The starting design was a 66-residue minibinder that laid three helices against a general stress protein from Alphaproteobacteria.

Target sequence: MSTEKDTFWKRLDDINAGMLGTADKLKFVPMSHYADPDAAALWFITAEGTDLVAQTSAGPVEAMHVVGDASGKLWARIEGVLELSTDREKLDEIWNAVASSWFEKGERDPDVRLLKFRVQSAEVWTTTGGLGFLYEVAKANLTGAKPDMGDHFTLNF

Starting binder sequence: VSKERFEREFLDFMRGMLDFLDDFDFDDEDDKELVKALRESLDEWMDEMRNADPEKLRKFMIAFPR

Backbone model:
């Protein structure tokens, strides 16, 4: 796996959510993603009766997930295939990881559904973030030059 | 997640996305169309959540548990 792919997965794991949509609609909703680099996948938890469940009910569809970190460390347009998943073990894994904030409210809602996003490609922008980012902004303000916001690259999976 | 924490963390997410959309300098018309679609989707989603009944809120919170 390239260093660029490692950077992508690492920084994506630090971002809680993005905007997910099917490619044919150009209509997006906020969705928390759970990255799975070994499977080249993103996982999403959602509910029966939502548009994304309806859109995937007849089989896999082309989709896009767009993420951005407010600190500027990662911005990405991620393309792939979205499908309903019956992977019970993965659903349990993700639910158990997030349920500490829900644990006192009861059992998992039976309407919960799992979506798998098989990542095919990504257009990625990265920065050093933190002090490197602040330094570049300060330098740009003092000199009138554009900040050096880091790298732009395309990934294929 | 408490309702107050969810609302705070969600507002931080939306603020970050809106800041990204405002700062992104696209030359490509396809990228401009994407940014427009993202902005419209986010605006529509915010309006739906402001007007949501309890069942719709429950479904959203499942999808965005943090």
């Amino acid at each position: 796996m390239s260093t660029e792919k490692d950077t992508f997965w690492k920084r994506l794991d630090d971002i809680n959510a993005g905007m997910l949509g099917t490619a044919d609609k150009l209509k997006f909703v906020p969705m928390s993603h759970y990255a799975d680099p070994d499977a080249a996948a993103l996982w999403f938890i959602t509910a029966e009766g939502t548009d994304l469940v309806a859109q995937t009910s007849a089989g896999p569809v082309e989709a896009m997930h767009v993420v951005g970190d407010a600190s500027g460390k990662l911005w990405a347009r991620i393309e792939g295939v979205l499908e309903l998943s019956t992977d019970r073990e993965k659903l349990d894994e993700i639910w158990n990881a997030v349920a500490s904030s829900w644990f006192e409210k009861g059992e998992r809602d039976p309407d919960v559904r799992l979506l798998k996003f098989r990542v095919q490609s990504a257009e990625v922008w990265t920065t050093t973030g933190g002090l490197g980012f602040l330094y570049e902004v300060a330098k740009a303000n003092l000199t009138g030059a554009k900040p050096d916001m880091g790298d732009h690259f395309t990934l294929n999976f | 997640v408490s309702k107050e924490r969810f609302e705070r963390e969600f507002l931080d997410f939306m603020r970050g996305m809106l800041d990204f959309l405002d700062d992104f300098d696209f030359d490509d018309e396809d990228d401009k169309e994407l940014v427009k679609a993202l902005r419209e989707s986010l605006d529509e989603w915010m309006d739906e959540m402001r007007n949501a009944d309890p069942e719709k809120l429950r479904k959203f919170m499942i999808a965005f548990p943090r």

Helix 1 of the binder set F10, F13 and F20 on the target's strands, around M19, P30 and W75. Helix 2 covered the neighbouring patch around target F28 with L34 and L38, flanked by salt bridges to target R77 and K27. Helix 3 paired its backbone with target S32 and led into a tail beside target V98 and W102. All structures and outcomes here were computed, so they are plausible predictions that no experiment has checked.

In the model, the first mutant, M17F+F20L+P65M, appeared to boost binding. Binder F17 settled on target M19, V66 and V67, a patch the methionine had only grazed, and L20 kept target W75 while adding G68. In the tail, M65 reached beyond the proline's partners to target W95 and F103, and its backbone hydrogen-bonded to S32 and Y34. Fuller coverage of both hydrophobic patches probably helped, though no one replacement could be credited. All three were carried forward.

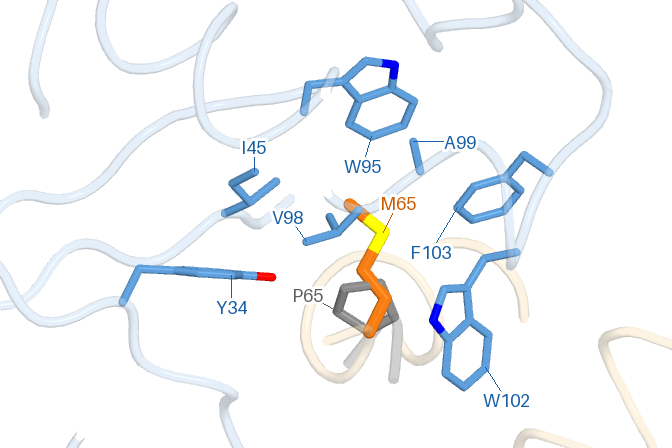
P65M beside target Y34, W95, V98, W102 and F103, with the old side chain gray, the new one orange and target residues blue. Only one of the repeated predictions is pictured each time, with dashes for its possible hydrogen bonds; only those that persist from model to model count as bonds in the text.

For predicted binding, D31N+E55Y+R66K was beneficial. Binder N31 held target R77 by a hydrogen bond in place of a salt bridge, and K66 lay along target N16, S32 and Y34, giving up the arginine's bonds to the D13 and I15 backbones. Y55 hydrogen-bonded to target D111, where the glutamate had lacked a stable partner. Removing an acid near D111 may have helped, but this was not isolated. The mutant became the best design so far.

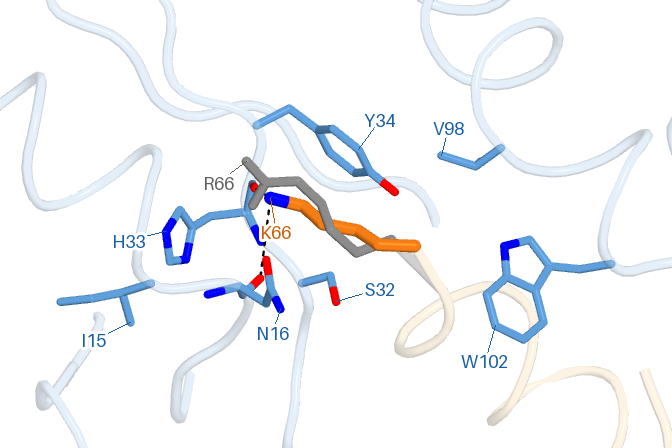
R66K with target N16, S32, H33, Y34 and W102.

With L20R+E33D+L34P, modelled binding went down sharply. Binder L34 had rested among target F28, M64, V66 and R77, whereas proline scarcely reached F28. D33 let go of target L26, and R20 kept W75 but lost G68. Proline lacks the amide hydrogen that a helix uses, so it plausibly disturbed helix 2 as well as emptying a hydrophobic site.

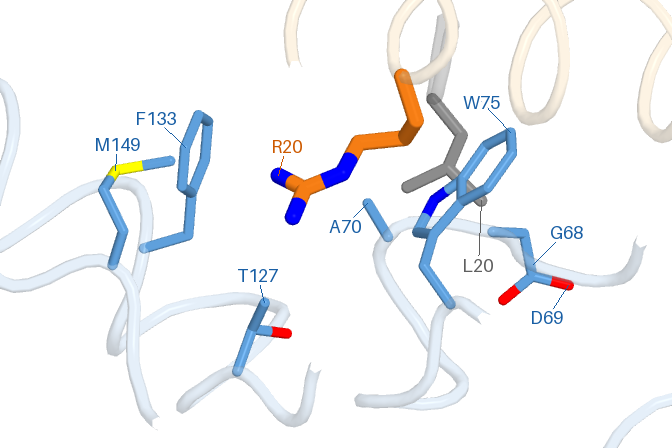
L20R near target G68, D69, A70 and W75.

Computed affinity after S41V+M65H turned out lower. Binder V41 still touched target F28 but had no hydroxyl to bond with its backbone, as serine had. H65 made additional contacts, including a hydrogen bond to target Y34, yet the pair still lost ground. The missing serine bond or a polar ring in a largely hydrophobic site could have been responsible.

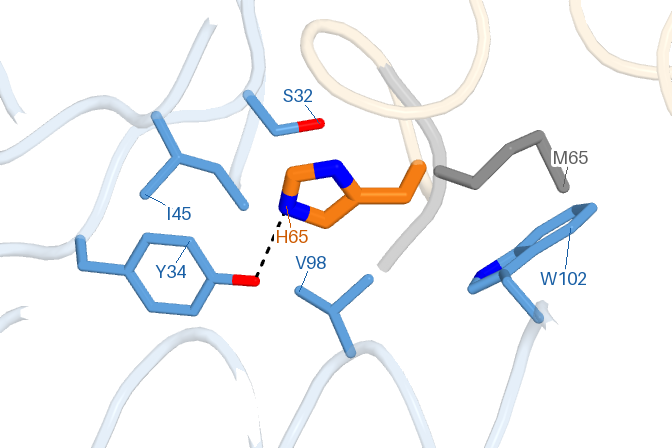
M65H among target S32, Y34, I45, V98 and W102.

R5E+F17Y appeared neutral in the predictions and was not kept. Binder E5 leaned on target W102 as the arginine had. Y17 retained target M19, V66 and W75, lost V67 and added a hydrogen bond to the V66 backbone. That bond may only have repaid the cost of taking a hydroxyl out of water.

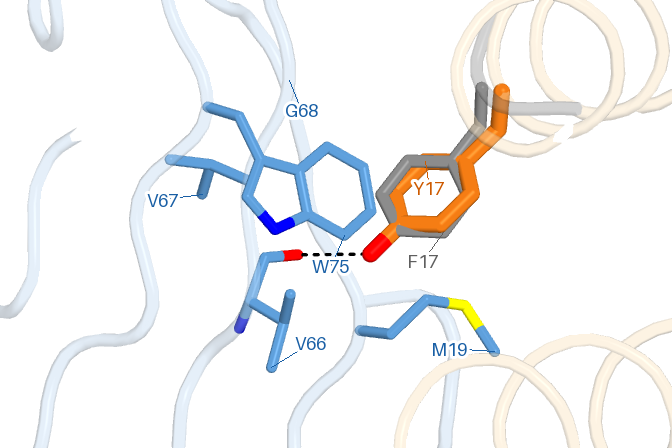
F17Y against target M19, V66, V67 and W75.

R5E+L20F+M65P was strongly detrimental to predicted binding. Binder E5 lost target W102, F20 touched the same G68 and W75 as leucine, and P65 still met W102 along with V98. These contacts did little to explain so large a drop. Since R5E had just been tolerated, suspicion fell on the two reversions to starting residues, particularly the short, rigid proline in the tail.

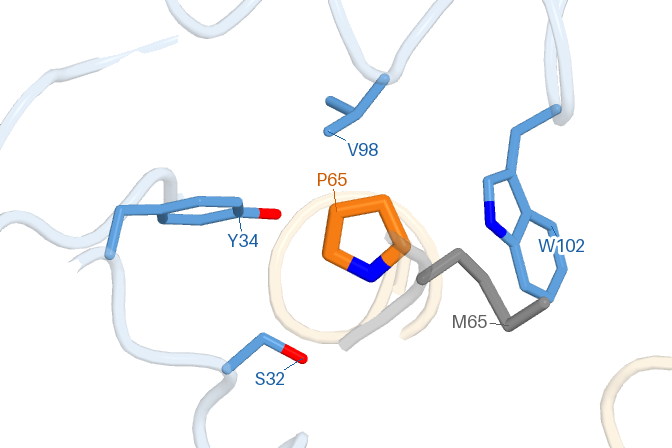
M65P with target S32, Y34, V98 and W102.

When V1L+L20E+A37G was made, expected binding went down. Binder L1 lost the valine's packing and backbone bond with target W102, and G37 lacked the methyl group that had rested on target L26. E20 gained a hydrogen bond to the target A70 backbone but brought an acid beside D69. Lost packing, charge repulsion and glycine's poor fit in helices were all possible causes.

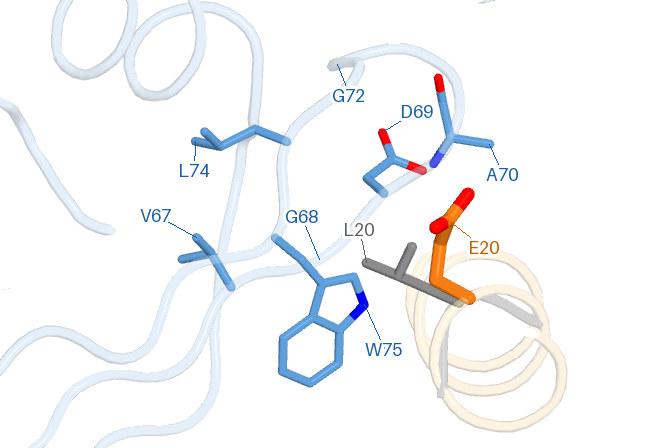
L20E beside target G68, D69, A70 and W75.

Predicted affinity following L34V+S41L came out far lower. The shorter V34 of the binder kept target F28 and M64 but no longer reached V66 or R77. L41 added contact with target K27 and gave up the serine's bond to the F28 backbone. Both positions had now figured in two losing mutants, suggesting that leucine's reach at 34 and a small hydrogen-bonding residue at 41 mattered, although neither was tested alone.

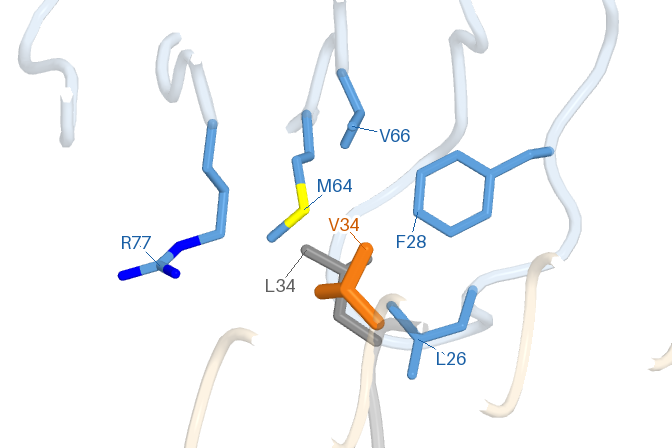
L34V with target F28, M64, V66 and R77.

By the calculations, K59F+A63K appeared to compromise binding. Binder F59 kept target A47 but lost the lysine's contact with T50 and its hydrogen bond to the E48 backbone, which a phenyl ring cannot supply. K63 preserved the backbone pairing with target S32 and added contact with T46. The lost bond, or a charge placed against target M31, may have outweighed that addition.

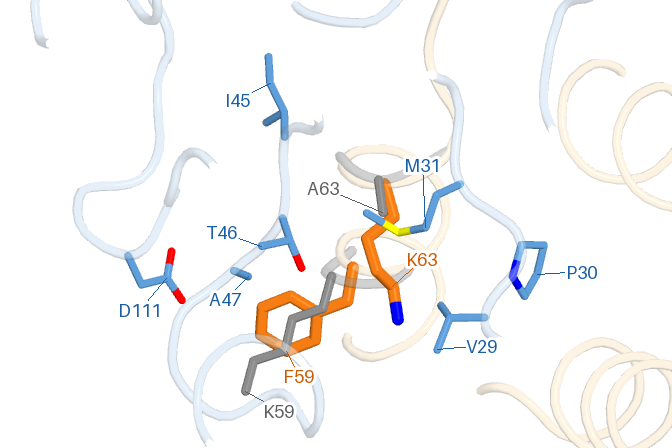
A63K and K59F near target M31, T46, A47 and D111.

For modelled binding, G16M+F17W+W45R was neutral, and the best design so far stood. Binder M16 found target D69, while W17 covered much the same patch as phenylalanine, apart from W75. R45 lay on target V29 and P30 just as tryptophan had, hinting that this position did not need an aromatic ring.

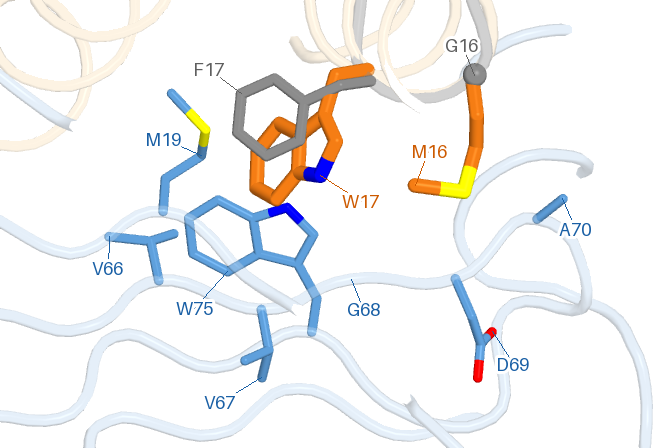
F17W and G16M beside target M19, V66, V67, D69 and W75.

With W45Q+A63N, predicted binding went up. Binder Q45 maintained the contacts with target V29 and P30. N63 kept the alanine's packing on target M31 and backbone pairing with S32, and added a hydrogen bond to T46. Nearby, binder M65 gained contact with target I45 and a backbone bond to S32. A small amide seemed well matched to the threonine, though Q45 may have shared the credit. Both replacements joined the best design so far.

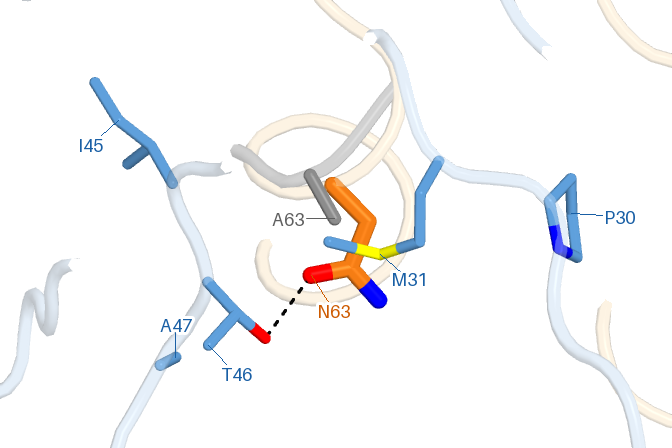
A63N with target P30, M31, I45 and T46.

Computed affinity after R5E+N31D+Y55D was essentially unchanged, and the mutant was set aside. Binder D31 restored the salt bridge to target R77, residue 5 had no lasting contact in either form, and D55 lost only a glancing touch on target D111. Putting acids back at 31 and 55 cost little, which weakened the idea that removing them had driven the earlier gain.

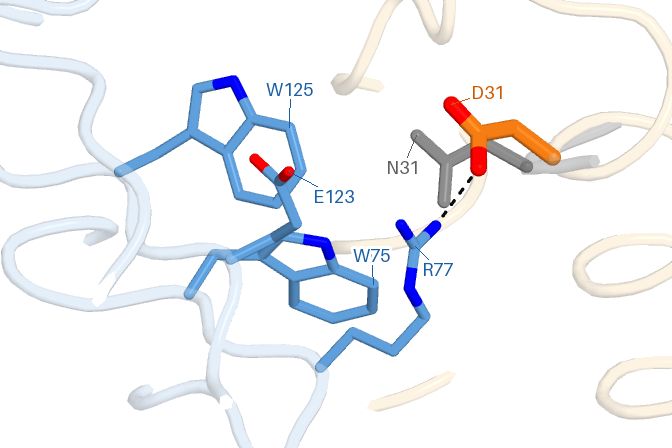
N31D near target W75, R77, E123 and W125.

In the model, F10Y+L38R appeared to weaken binding. Binder Y10 stayed on target P30, but R38 left the leucine's partners M19 and V66 and turned toward K25 and L26, bonding to the K25 backbone. Binder F17 and L20 each lost some packing too. The likeliest reading was that a charged side chain could not stand in for leucine on this hydrophobic surface.

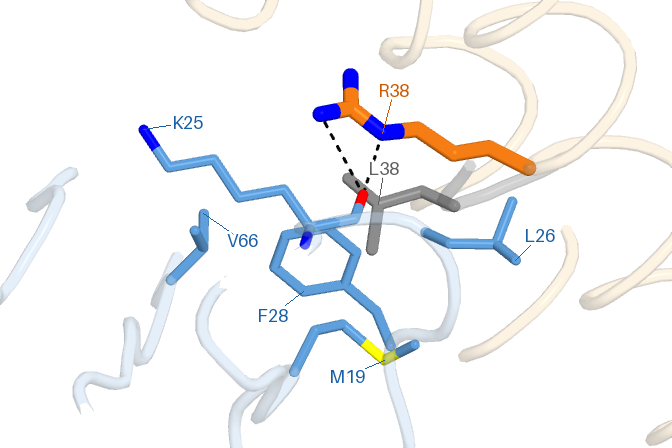
L38R among target M19, K25, L26, F28 and V66.

F10Y+F13R+M61R was severely detrimental to computed binding. Binder F13 had covered target A17, G18, M19 and P30, and arginine held none of them. Y10 shifted from target P30 to N16 and A17, while R61 retained W102 and F103. Losing a flat ring over the surface left open by a glycine was probably the main cost, though the other replacements could have contributed.

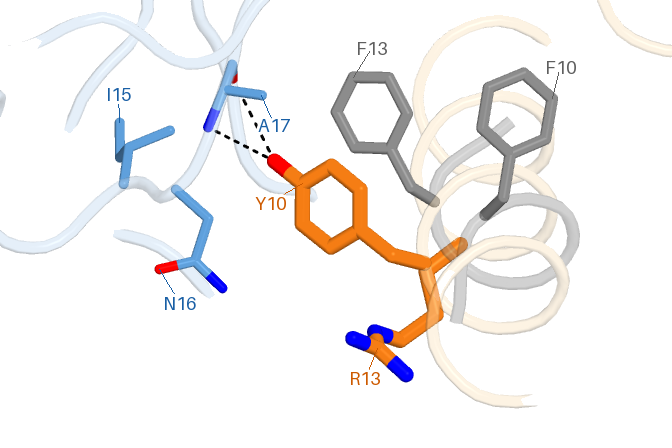
F13R and F10Y near target I15, N16 and A17, with the old binder laid onto the new pose.

On making L21F+L38M+N63M, expected binding fell. Binder F21 and M38 both gained packing on target W75, and M38 kept the leucine's partners. M63 spread onto target T50 but exchanged the hydrogen bond to T46 for simple contact. More hydrophobic contact was thus no guarantee of improvement, and the lost bond or methionine's greater flexibility may have offset it.

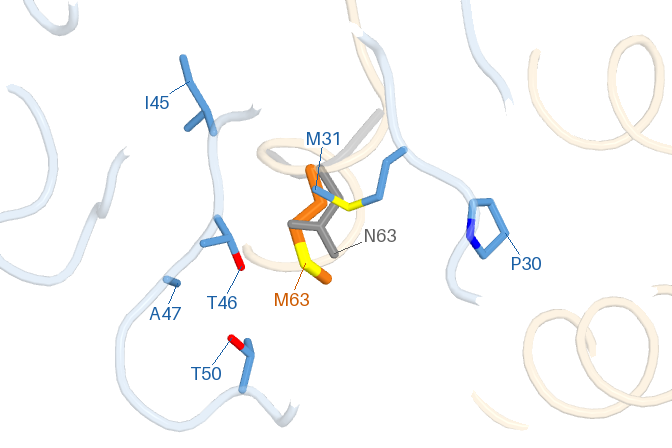
N63M with target M31, T46, A47 and T50.

Predicted affinity following F24L+N31E stayed about level, so neither replacement was adopted. Binder L24 kept target W75 and released W125, while E31 formed a salt bridge with target R77. As with aspartate, a charge pair there showed no evident advantage over asparagine's hydrogen bond.

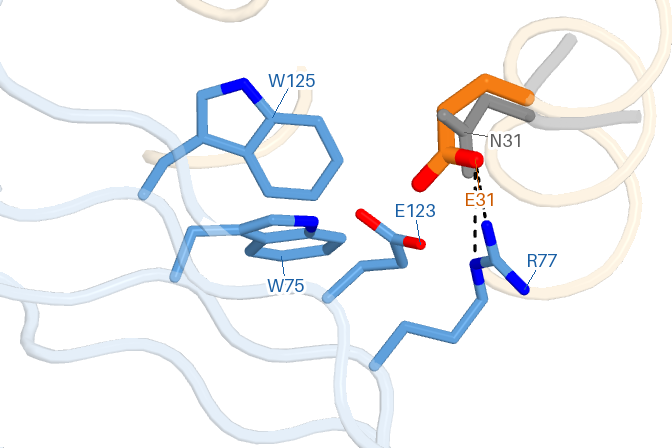
N31E beside target W75, R77, E123 and W125.

L20W+N31K+R58F appeared to impair binding in the predictions. Binder W20 extended onto target D69 and A70, and K31 paired with target E123 while sitting close to the positive R77. F58 still touched target F103 but could not replace the arginine's salt bridge to D109, and the bridge from binder E44 to target K27 also went. Those losses, or excess bulk at 20, were reasonable explanations.

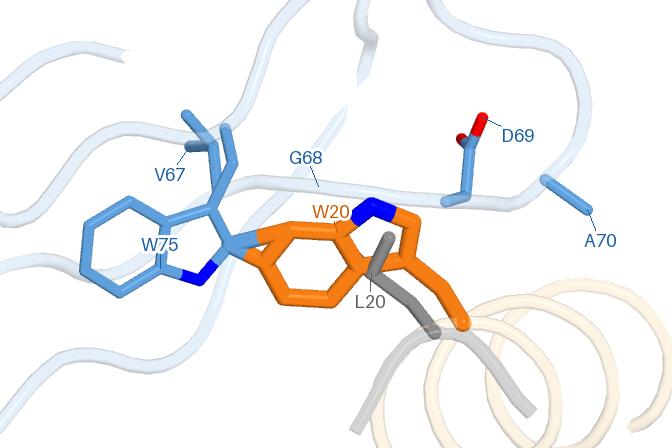
L20W against target G68, D69, A70 and W75.

For modelled binding, L20F+F26Y+R58P was detrimental. Binder F20 spread over target D69 and A70 much as tryptophan had, Y26 came off target W75, and P58 lost both F103 and D109 while putting a proline in helix 3. This mutant and the previous one both enlarged residue 20 and removed R58, so the two effects could not be separated.

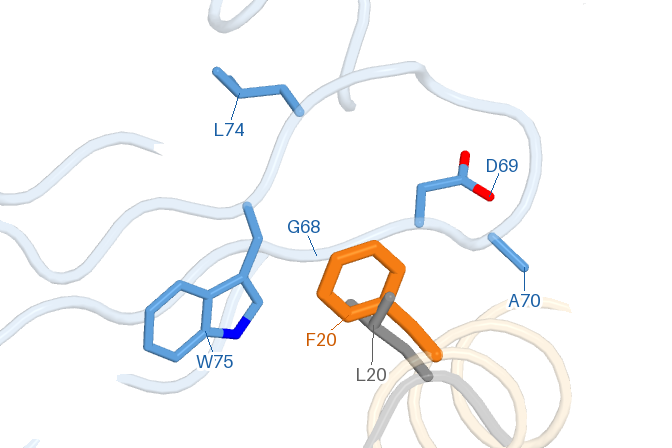
L20F with target G68, D69, A70 and W75.

With E9M+F24I+N31K, predicted binding stayed put, and the mutant was not carried forward. Binder M9 made fuller contact with target W102, and I24 kept W75 and W125. K31 again sat between the opposite charges of target E123 and R77. Its tolerance here suggested that the loss with L20W+N31K+R58F had come mainly from the other two replacements.

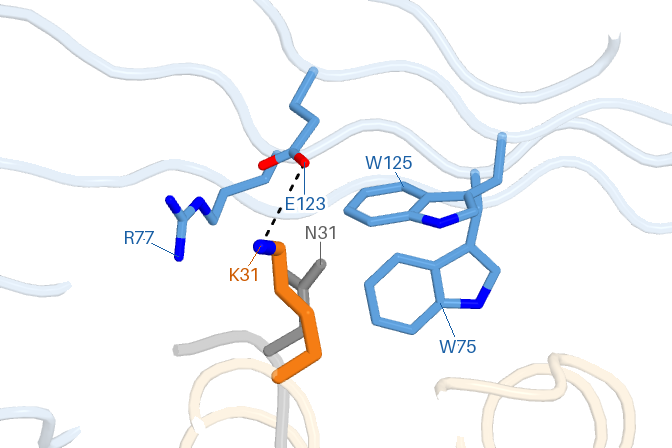
N31K near target W75, R77, E123 and W125.

The best design overall was M17F+F20L+D31N+W45Q+E55Y+A63N+P65M+R66K. It was predicted to bind far better than the starting design, and its interface was modelled with confidence.

Final binder sequence: VSKERFEREFLDFMRGFLDLLDDFDFDDEDNKELVKALRESLDEQMDEMRNADPYKLRKFMINFMK

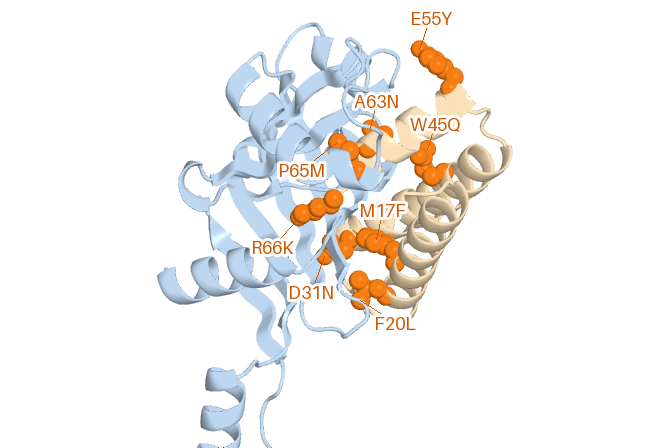
The whole final complex, with the target pale blue, the binder pale orange and side chains that differ from the start as orange spheres.

Because every mutant combined replacements, the preferences at single positions remained inferences. On the target's strands, the predictions favored a continuous hydrophobic face: binder F13 over target G18 and P30, an aromatic residue at 17 against target M19 and V66, and leucines at 34 and 38 around target F28 and V66. Leucine was also preferred at binder 20, beside target G68 and W75, where every mutant with a charged or larger residue fared worse. Binder S41 bordered this face with a hydrogen bond to the target F28 backbone.

Toward the binder's C-terminus, the predictions favored a flexible hydrophobic residue, M65, among target W95, V98, W102 and F103, supported by specific polar contacts. These were binder N63 with target T46 and the S32 backbone, binder K59 with the target E48 backbone, and binder R58 with target D109. Binder positions 5, 31, 45 and 55 accepted quite different side chains, and 24 accepted other hydrophobic ones, making them the likeliest places for free variation. The changes to avoid, as far as the predictions went, were arginine at binder 13 or 38, a shorter residue at 34, proline at 34, 58 or 65, and hydrophobic replacements that erased the polar bonds at 41, 58, 59 or 63.